User: The target is a UspA domain protein from Halobacteria, possibly one domain of a longer chain, and the binder is a nanobody.

Target: MYDRILLPTDGSAGTNPAVDQAVSLAEETGAELHALFVVEDIPYAPEMMDDQVEATLRTIGEEAIENIRSRAAEADVELVTEIRDGTPHRSILDYADDAGCDLIVMGTHGRSGLDRYLLGSVTERIVRTADVPVLTVRKTDDE

Starting nanobody: DVQLQASGGGSVQAGGSLRLSCVASQNIDGMFMVGWYRQVPGSQRERVALIIAHYPLYAGSVEGRFTISRDNAKNSIYLQMNNLKPEDSAVYYCRASNSHTYWGQGTQVTVSS

Here is the predicted structure of the unmutated complex.
């Protein structure tokens, strides 16, 4: 059904429903899972991006990718990882084209509950413009 | 659209302390980056302190003397400035960012020797 699943990560550590769904789907289909973190330039103040800010963003991404790697290994899922610099929605779409991904799995909200704007706004943009199916995964609030 | 209101500046002698506050007009829980910058006339704004997700960052010139914090329940960002030096004199601007970056109007800090 799917050969290559793209999972853009927002830098969240720990449990993430989009990660859970992407790993589960890759396990069930035998698909290769691609984890991508985008180090975003700040669009309205690019001069405010300095080496320390960039290094911190990369650390956040590396931690999230390590979490995904652990989950994929437990499920015997083949994983490809990448960190790219750039605009998130553009980088995600470009990666999907470059790597031949045929599904994108994304959360509807960002990391740590309401910290969603790196991927929340990005998710809306991807859903509207992607050439492949986009599976959106909602964070389930405790009832 | 988010409005940020900075306050707490003033004049203080070297070695003194000030606490800056920045109150947002809306909930800031979803702001992945919040912090403080400063600007001396004729120069570009420079980073003083940020919180990115849960990681605090400090400019080397202020590390150990300044402490940034955020209180999401009060929609507020704080900068505790201890052991102030004349070179800390500047207009301080708060910032909050998601897909957009929002700036406060600034508050003047003046440290006399």
């Amino acid at each position: 059904m799917y050969d290559r699943i793209l999972l853009p990560t927002d830098g969240s550590a720990g449990t993430n429903p989009a990660v859970d769904q992407a790993v589960s789907l890759a396990e069930e289909t035998g698909a290769e899972l691609h984890a991508l973190f985008v180090v975003e330039d700040i669009p309205y103040a690019p001069e405010m991006m300095d080496d320390q800010v960039e290094a911190t963003l990369r650390t956040i991404g590396e931690e999230a990718i390590e979490n995904i790697r652990s989950r994929a290994a437990e499920a015997d899922v083949e994983l490809v990882t990448e960190i790219r610099d750039g605009t998130p929605h553009r980088s995600i779409l470009d990666y999907a084209d470059d790597a031949g991904c045929d599904l994108i799995v994304m959360g509807t909200h960002g990391r740590s509950g309401l910290d969603r704007y790196l991927l929340g706004s990005v998710t809306e943009r991807i859903v509207r413009t992607a050439d492949v199916p986009v599976l959106t995964v909602r964070k389930t609030d405790d009832e | 659209d988010v409005q940020l209101q900075a306050s707490g500046g003033g004049s203080v002698q070297a070695g003194g302390s000030l606490r800056l506050s920045c109150v947002a007009s809306q909930n800031i829980d979803g702001m992945f980056m919040v912090g403080w910058y400063r600007q001396v006339p004729g120069s570009q704004r420079e980073r003083v302190a940020l919180i990115i997700a849960h990681y605090p960052l400090y400019a080397g010139s202020v590390e150990g003397r300044f402490t940034i914090s955020r209180d999401n329940a009060k929609n507020s960002i704080y900068l505790q400035m201890n052991n102030l030096k004349p070179e800390d004199s500047a207009v301080y601007y708060c910032r909050a960012s998601n897909s957009h970056t929002y700036w406060g109007q600034g508050t003047q800090v003046t440290v006399s020797s």

Where does it sit?

Expert: Along the target's largely helical stretch from M48 to E63, and against loop residues including I42 and R111. The binder's CDR2 lies along the helix, F32 in CDR1 meets target L57 and R111, and the framework covers target M48. Numbering is sequential along each chain, not an antibody scheme. Every structure and binding effect here is predicted by computation, not measured.

User: What do the binder swaps Y55H, Y58I and N98D do?

Expert: The modelled interaction is about as strong as before, so the start remains the best design so far. Histidine keeps tyrosine's hydrogen bond to target E63 and its contact with I60, but the smaller ring gives up packing on T56, T59 and E63. The other two new side chains only graze the target.

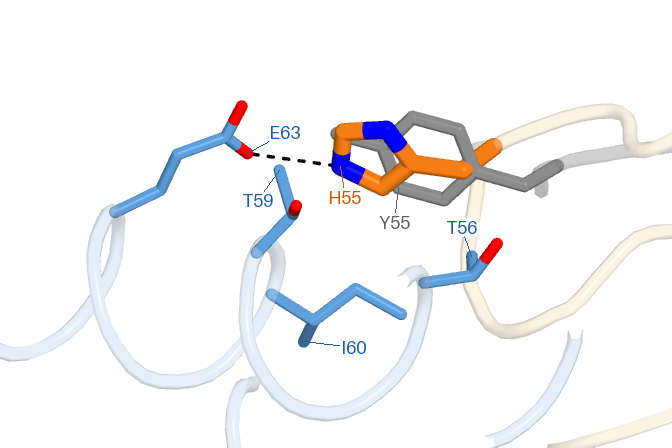
Y55H beside target T56, T59, I60 and E63, with the old side chain gray, the new one orange and target residues blue. Throughout, dashed lines are the polar contacts of just the one model drawn; the discussion ignores those that don't recur across predictions.

User: What about Q26Y with A53Q?

Expert: The pair is predicted to stabilize the complex and is carried forward. In CDR2, alanine hardly reached target I60, whereas glutamine packs against it and hydrogen-bonds to the backbone of target G11. The pose shifts, bringing binder F32 onto I60 and binder M33 from target I42 to D41 and L57. Y26, in CDR1, has no steady contact. Glutamine's reach and amide offer a plausible explanation, though the swaps are not separated.

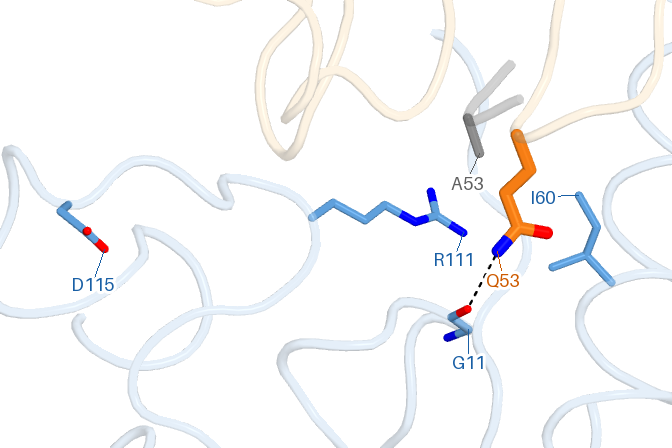
A53Q with target G11, I60, R111 and D115.

User: Suppose the next round makes Y26Q and Q53L.

Expert: The modelled interaction gets weaker, and both are dropped. Leucine still packs on target I60, but its hydrocarbon side chain cannot hydrogen-bond to G11. The pose moves, and binder F32 and M33 lose their recent gains. Packing alone may be insufficient at 53, although Y26 is also gone.

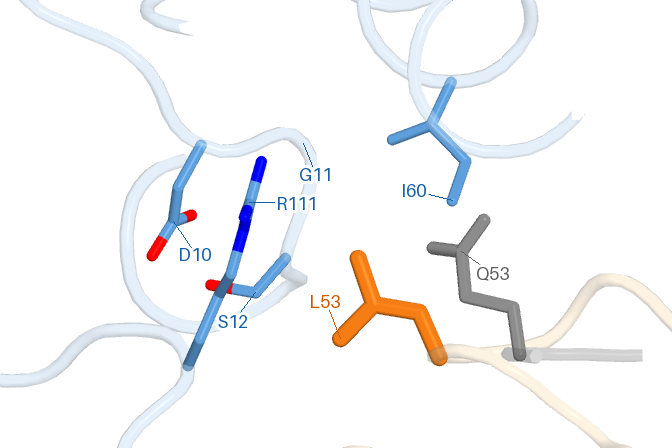
Q53L with target D10, G11, S12, I60 and R111.

User: And H100R with T101D, in CDR3?

Expert: Predicted stability is essentially unchanged, so neither is kept. Both old residues only skimmed the target. Arginine brushes target Y44, and aspartate lands near the like charge of target E47. In a shifted pose, binder M33 changes partners and binder H54 hydrogen-bonds to target E63, so gains and losses may cancel.

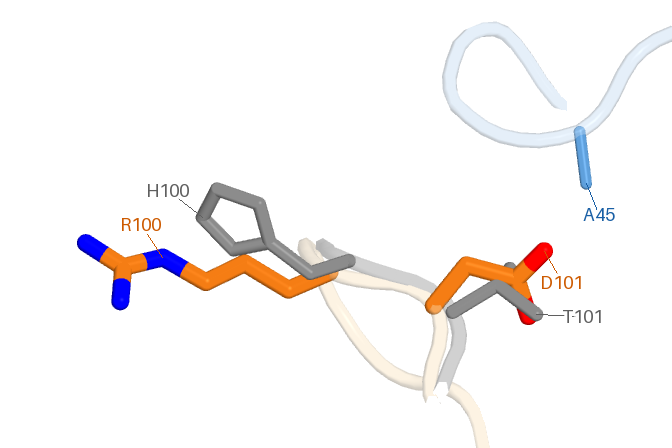
T101D and H100R near target A45, with the old binder laid onto the new pose.

User: How do Y26Q, H100R and T101S fare?

Expert: They are predicted to destabilize the complex and are set aside. Q26 and R100 find no steady partner, and S101 just grazes target A45. As the pose shifts, binder M33 leaves target D41 and L57, and binder R47 stops packing on target Q52. The swapped residues' own contacts explain little.

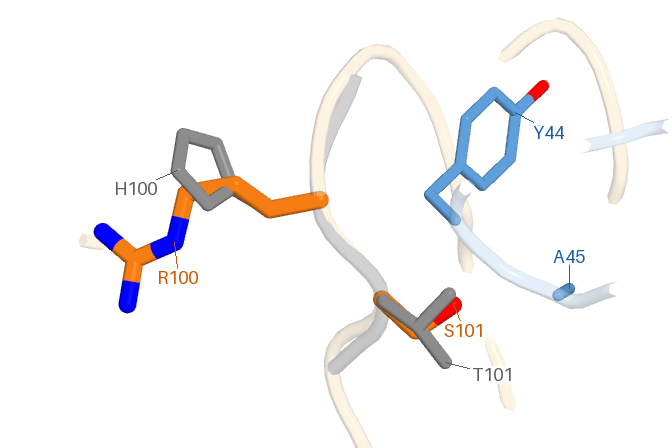
T101S and H100R near target Y44 and A45, with the old binder laid onto the new pose.

User: What happens with Y26Q, F32I and M33H, all in CDR1?

Expert: The modelled interaction becomes far weaker, and the variant is discarded. It cannot be placed reliably, so its contacts are unknown. Previously, F32 lay against target L57, I60 and R111, and M33 against D41 and L57. A smaller branched side chain and a polar ring may cover this partly hydrophobic patch poorly.

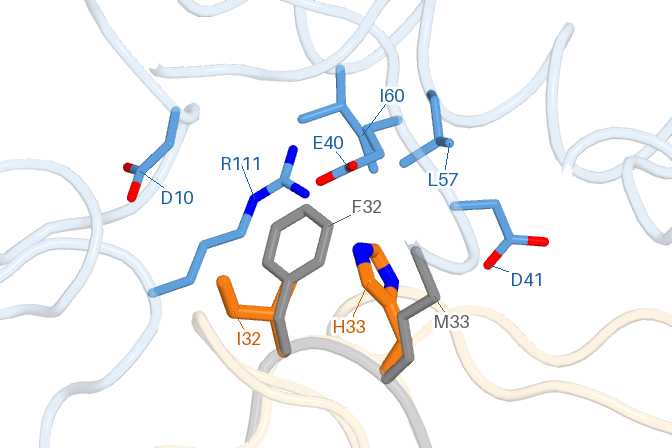
F32I and M33H near target D10, E40, D41, L57, I60 and R111, with the variant laid onto the earlier design's pose.

User: What does H54K do alongside H100R?

Expert: The modelled interaction holds about level, and the best design so far stays. Position 54 has no steady contact either way, and arginine loses histidine's faint touch on target S121. Neither added positive charge finds a lasting partner.

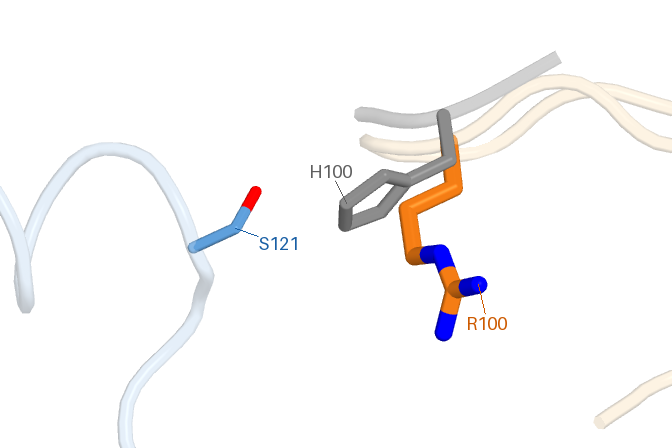
H100R near target S121.

User: How about D29S, P56I and S99D?

Expert: The modelled interaction gets stronger, making this the best design so far. In CDR3, serine already hydrogen-bonded to target S121. Aspartate bonds to both that residue's side chain and its backbone, and packs on target S112. A carboxylate can accept hydrogen bonds from a hydroxyl and a backbone NH at once, which may explain the gain. Positions 29 and 56 make no steady contact, but could contribute through loop shape.

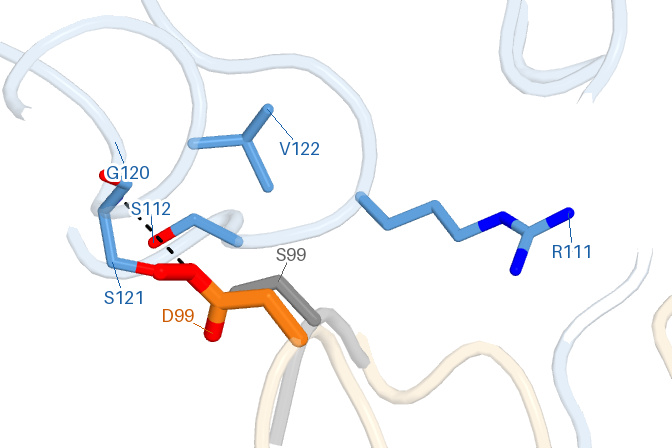
S99D with target R111, S112, G120, S121 and V122.

User: From there, what do Q53L, D99S and H100R give?

Expert: A predicted destabilization, so they are not retained. Leucine keeps target I60 but loses the G11 bond, serine barely reaches target S121, and arginine has no steady contact. H100R has appeared in neutral rounds, so the lost hydrogen bonds are the likelier cause.

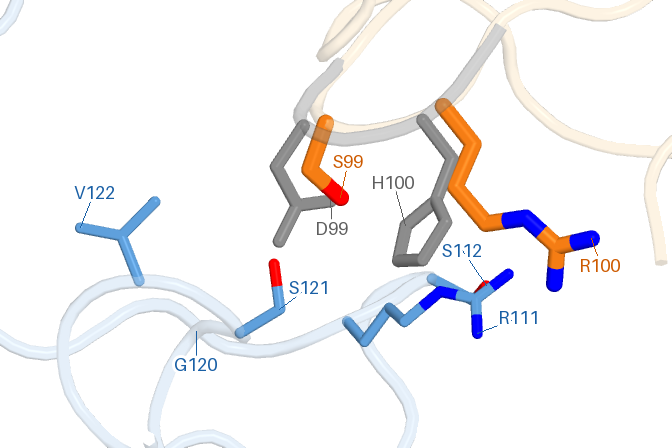
D99S and H100R with target R111, S112, G120, S121 and V122.

User: What if the swaps are Y26Q, M31K and D99R?

Expert: These are predicted to destabilize the complex greatly and go no further. Long, positive arginine loses aspartate's hold on target S112 and S121, merely brushing Y44 and S121. K31 newly packs on target R111, a like charge, and Q26 loses the light touch Y26 now has on target R116. The pose shifts, costing binder R95 its salt bridge and backbone bond to target D41. New CDR2 contacts with target T59 and E63 apparently cannot compensate.

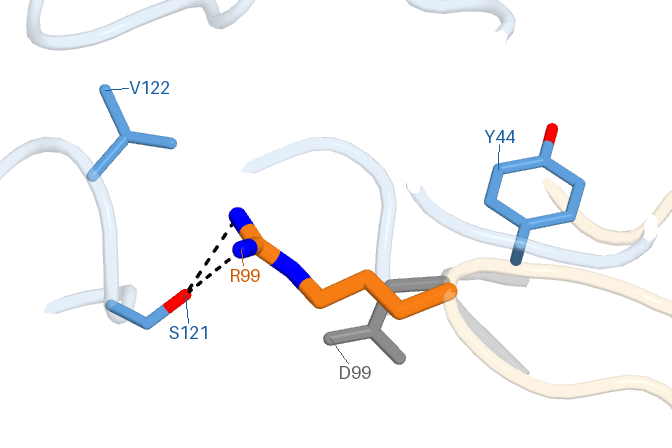
D99R near target Y44, S121 and V122, with the old binder laid onto the new pose.

User: And a round with Y26W, G30Q and Y55Q?

Expert: The complex is predicted to be less stable, so nothing carries over. Glutamine at 55 retains target T56 but loses the I60 packing and E63 hydrogen bond, suggesting that a ring with a polar group spans this helix better. W26 has no steady contact, and Q30 only skims target S112 to L114.

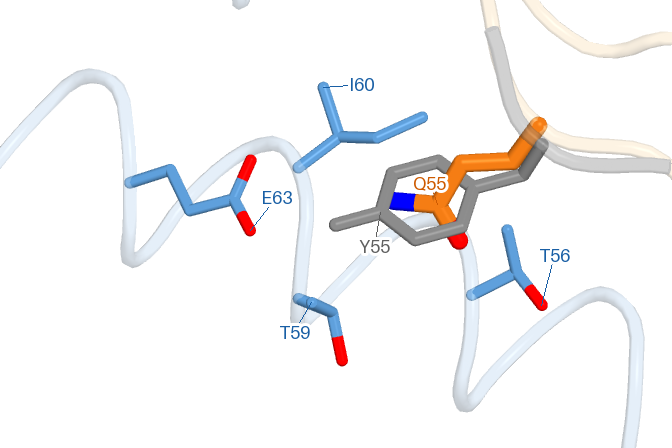
Y55Q with target T56, T59, I60 and E63.

User: What comes of Q53E, N98S and D99Y?

Expert: A weaker modelled interaction, leaving the best design so far in place. Glutamate still packs on target I60 but loses the G11 bond, perhaps because it lacks glutamine's hydrogen-bond donor. Serine at 98 touches target S112 without asparagine's bond to its backbone. Tyrosine at 99 trades the S121 bonds for packing on target V122. Any of these losses could matter.

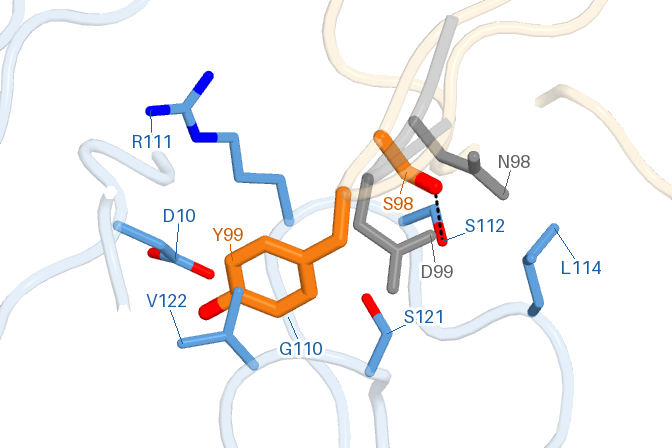
D99Y and N98S with target D10, G110, R111, S112, L114, S121 and V122.

User: What about Y26Q paired with Y55H?

Expert: This combination is predicted to destabilize the complex and is dropped. Histidine preserves tyrosine's contacts with target T56, I60 and E63, while Q26 loses only the faint touch on target R116. The contacts do not explain the decline. Y55H was part of a neutral round earlier, which hints that Y26 matters.

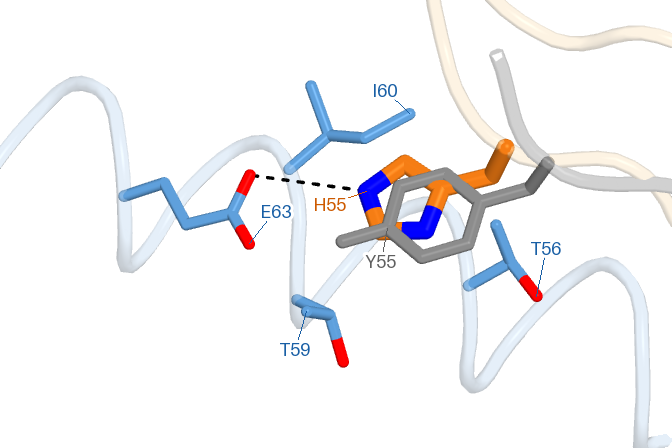
Y55H with target T56, T59, I60 and E63.

User: How does the binder do with Y26F, F32I and L57N?

Expert: Its modelled interaction weakens sharply, and the swaps are rejected. I32 makes no steady contact where phenylalanine packed on target L57 and R111, and F26 has none either. Binder N57 exchanges packing on target Q52 and V53 for hydrogen bonds to the Q52 backbone and T56. Binder M33 also leaves target L57, so the new bonds seem a poor trade for the lost packing.

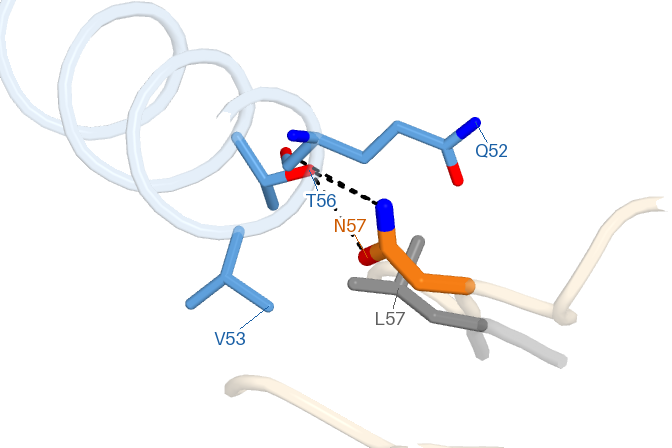
Binder L57N with target Q52, V53 and T56.

User: And F32G with D99F?

Expert: A large destabilization is predicted, so neither stays. Glycine, having no side chain, loses target L57 and scarcely touches R111. Phenylalanine at 99 packs on target S121 but cannot replace aspartate's hydrogen bonds. Both losses probably contribute.

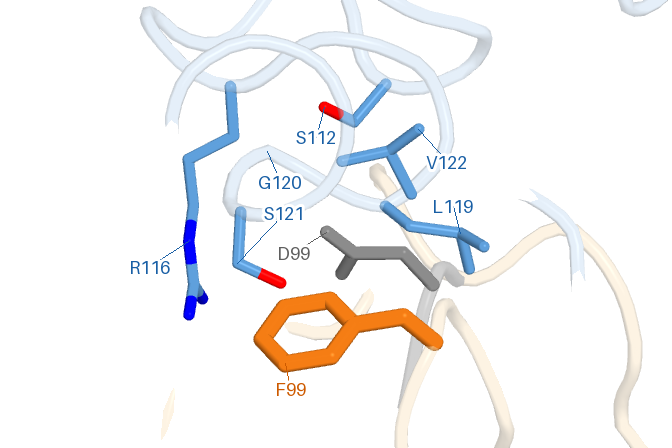
D99F with target S112, R116, L119, G120, S121 and V122.

User: What do M33Y and L57A do?

Expert: They weaken the modelled interaction and are not adopted. Flexible methionine packed on target L57, while the stiffer tyrosine only grazes it, E40 and R111. Alanine at binder 57 keeps target Q52 but falls short of V53. Binder R47 and I52 pick up V53, apparently without making up the difference.

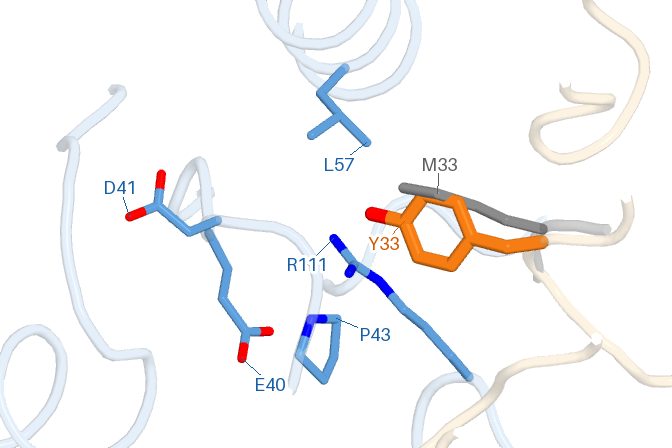
M33Y with target E40, D41, P43, L57 and R111.

User: Which design is best overall?

Expert: The one from round eight, carrying Q26Y, D29S, A53Q, P56I and S99D. Its modelled interaction is far stronger than the start's, though the interface is predicted with only moderate confidence.

Final nanobody: DVQLQASGGGSVQAGGSLRLSCVASYNISGMFMVGWYRQVPGSQRERVALIIQHYILYAGSVEGRFTISRDNAKNSIYLQMNNLKPEDSAVYYCRASNDHTYWGQGTQVTVSS

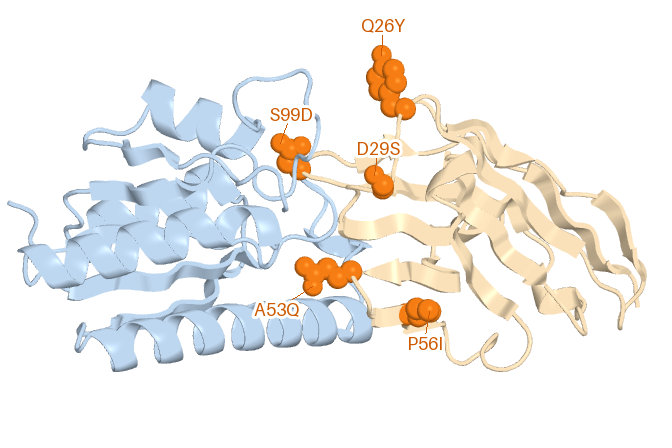
The whole final complex, with the target pale blue, the binder pale orange and side chains that differ from the start as orange spheres.

User: So what does this target want from a binder?

Expert: The predictions favor hydrophobic packing on its helix and hydrogen bonds to the backbone nearby, though no swap is tested alone. For packing, that means an aromatic at binder 32 against target L57 and R111, methionine at 33, leucine at binder 57 against target V53, and a polar ring at 55 reaching target I60 and E63. For hydrogen bonds, it means glutamine at 53 for target G11, asparagine at 98 for S112, and aspartate at 99 for S121.

Binder R47 and R95 form salt bridges with target D50 and D41, binder I52 packs on T56 and I60, and binder R45 and W103 cover M48, but none of these is varied. Y26 looks worth keeping despite its slight contact, since every variant replacing it is predicted to be weaker.

Extra positive charge at 54 or 100 shows no predicted benefit. The predictions argue against shrinking binder 32 or 57, removing the amide at 53, and putting a bulky or positive side chain at 99.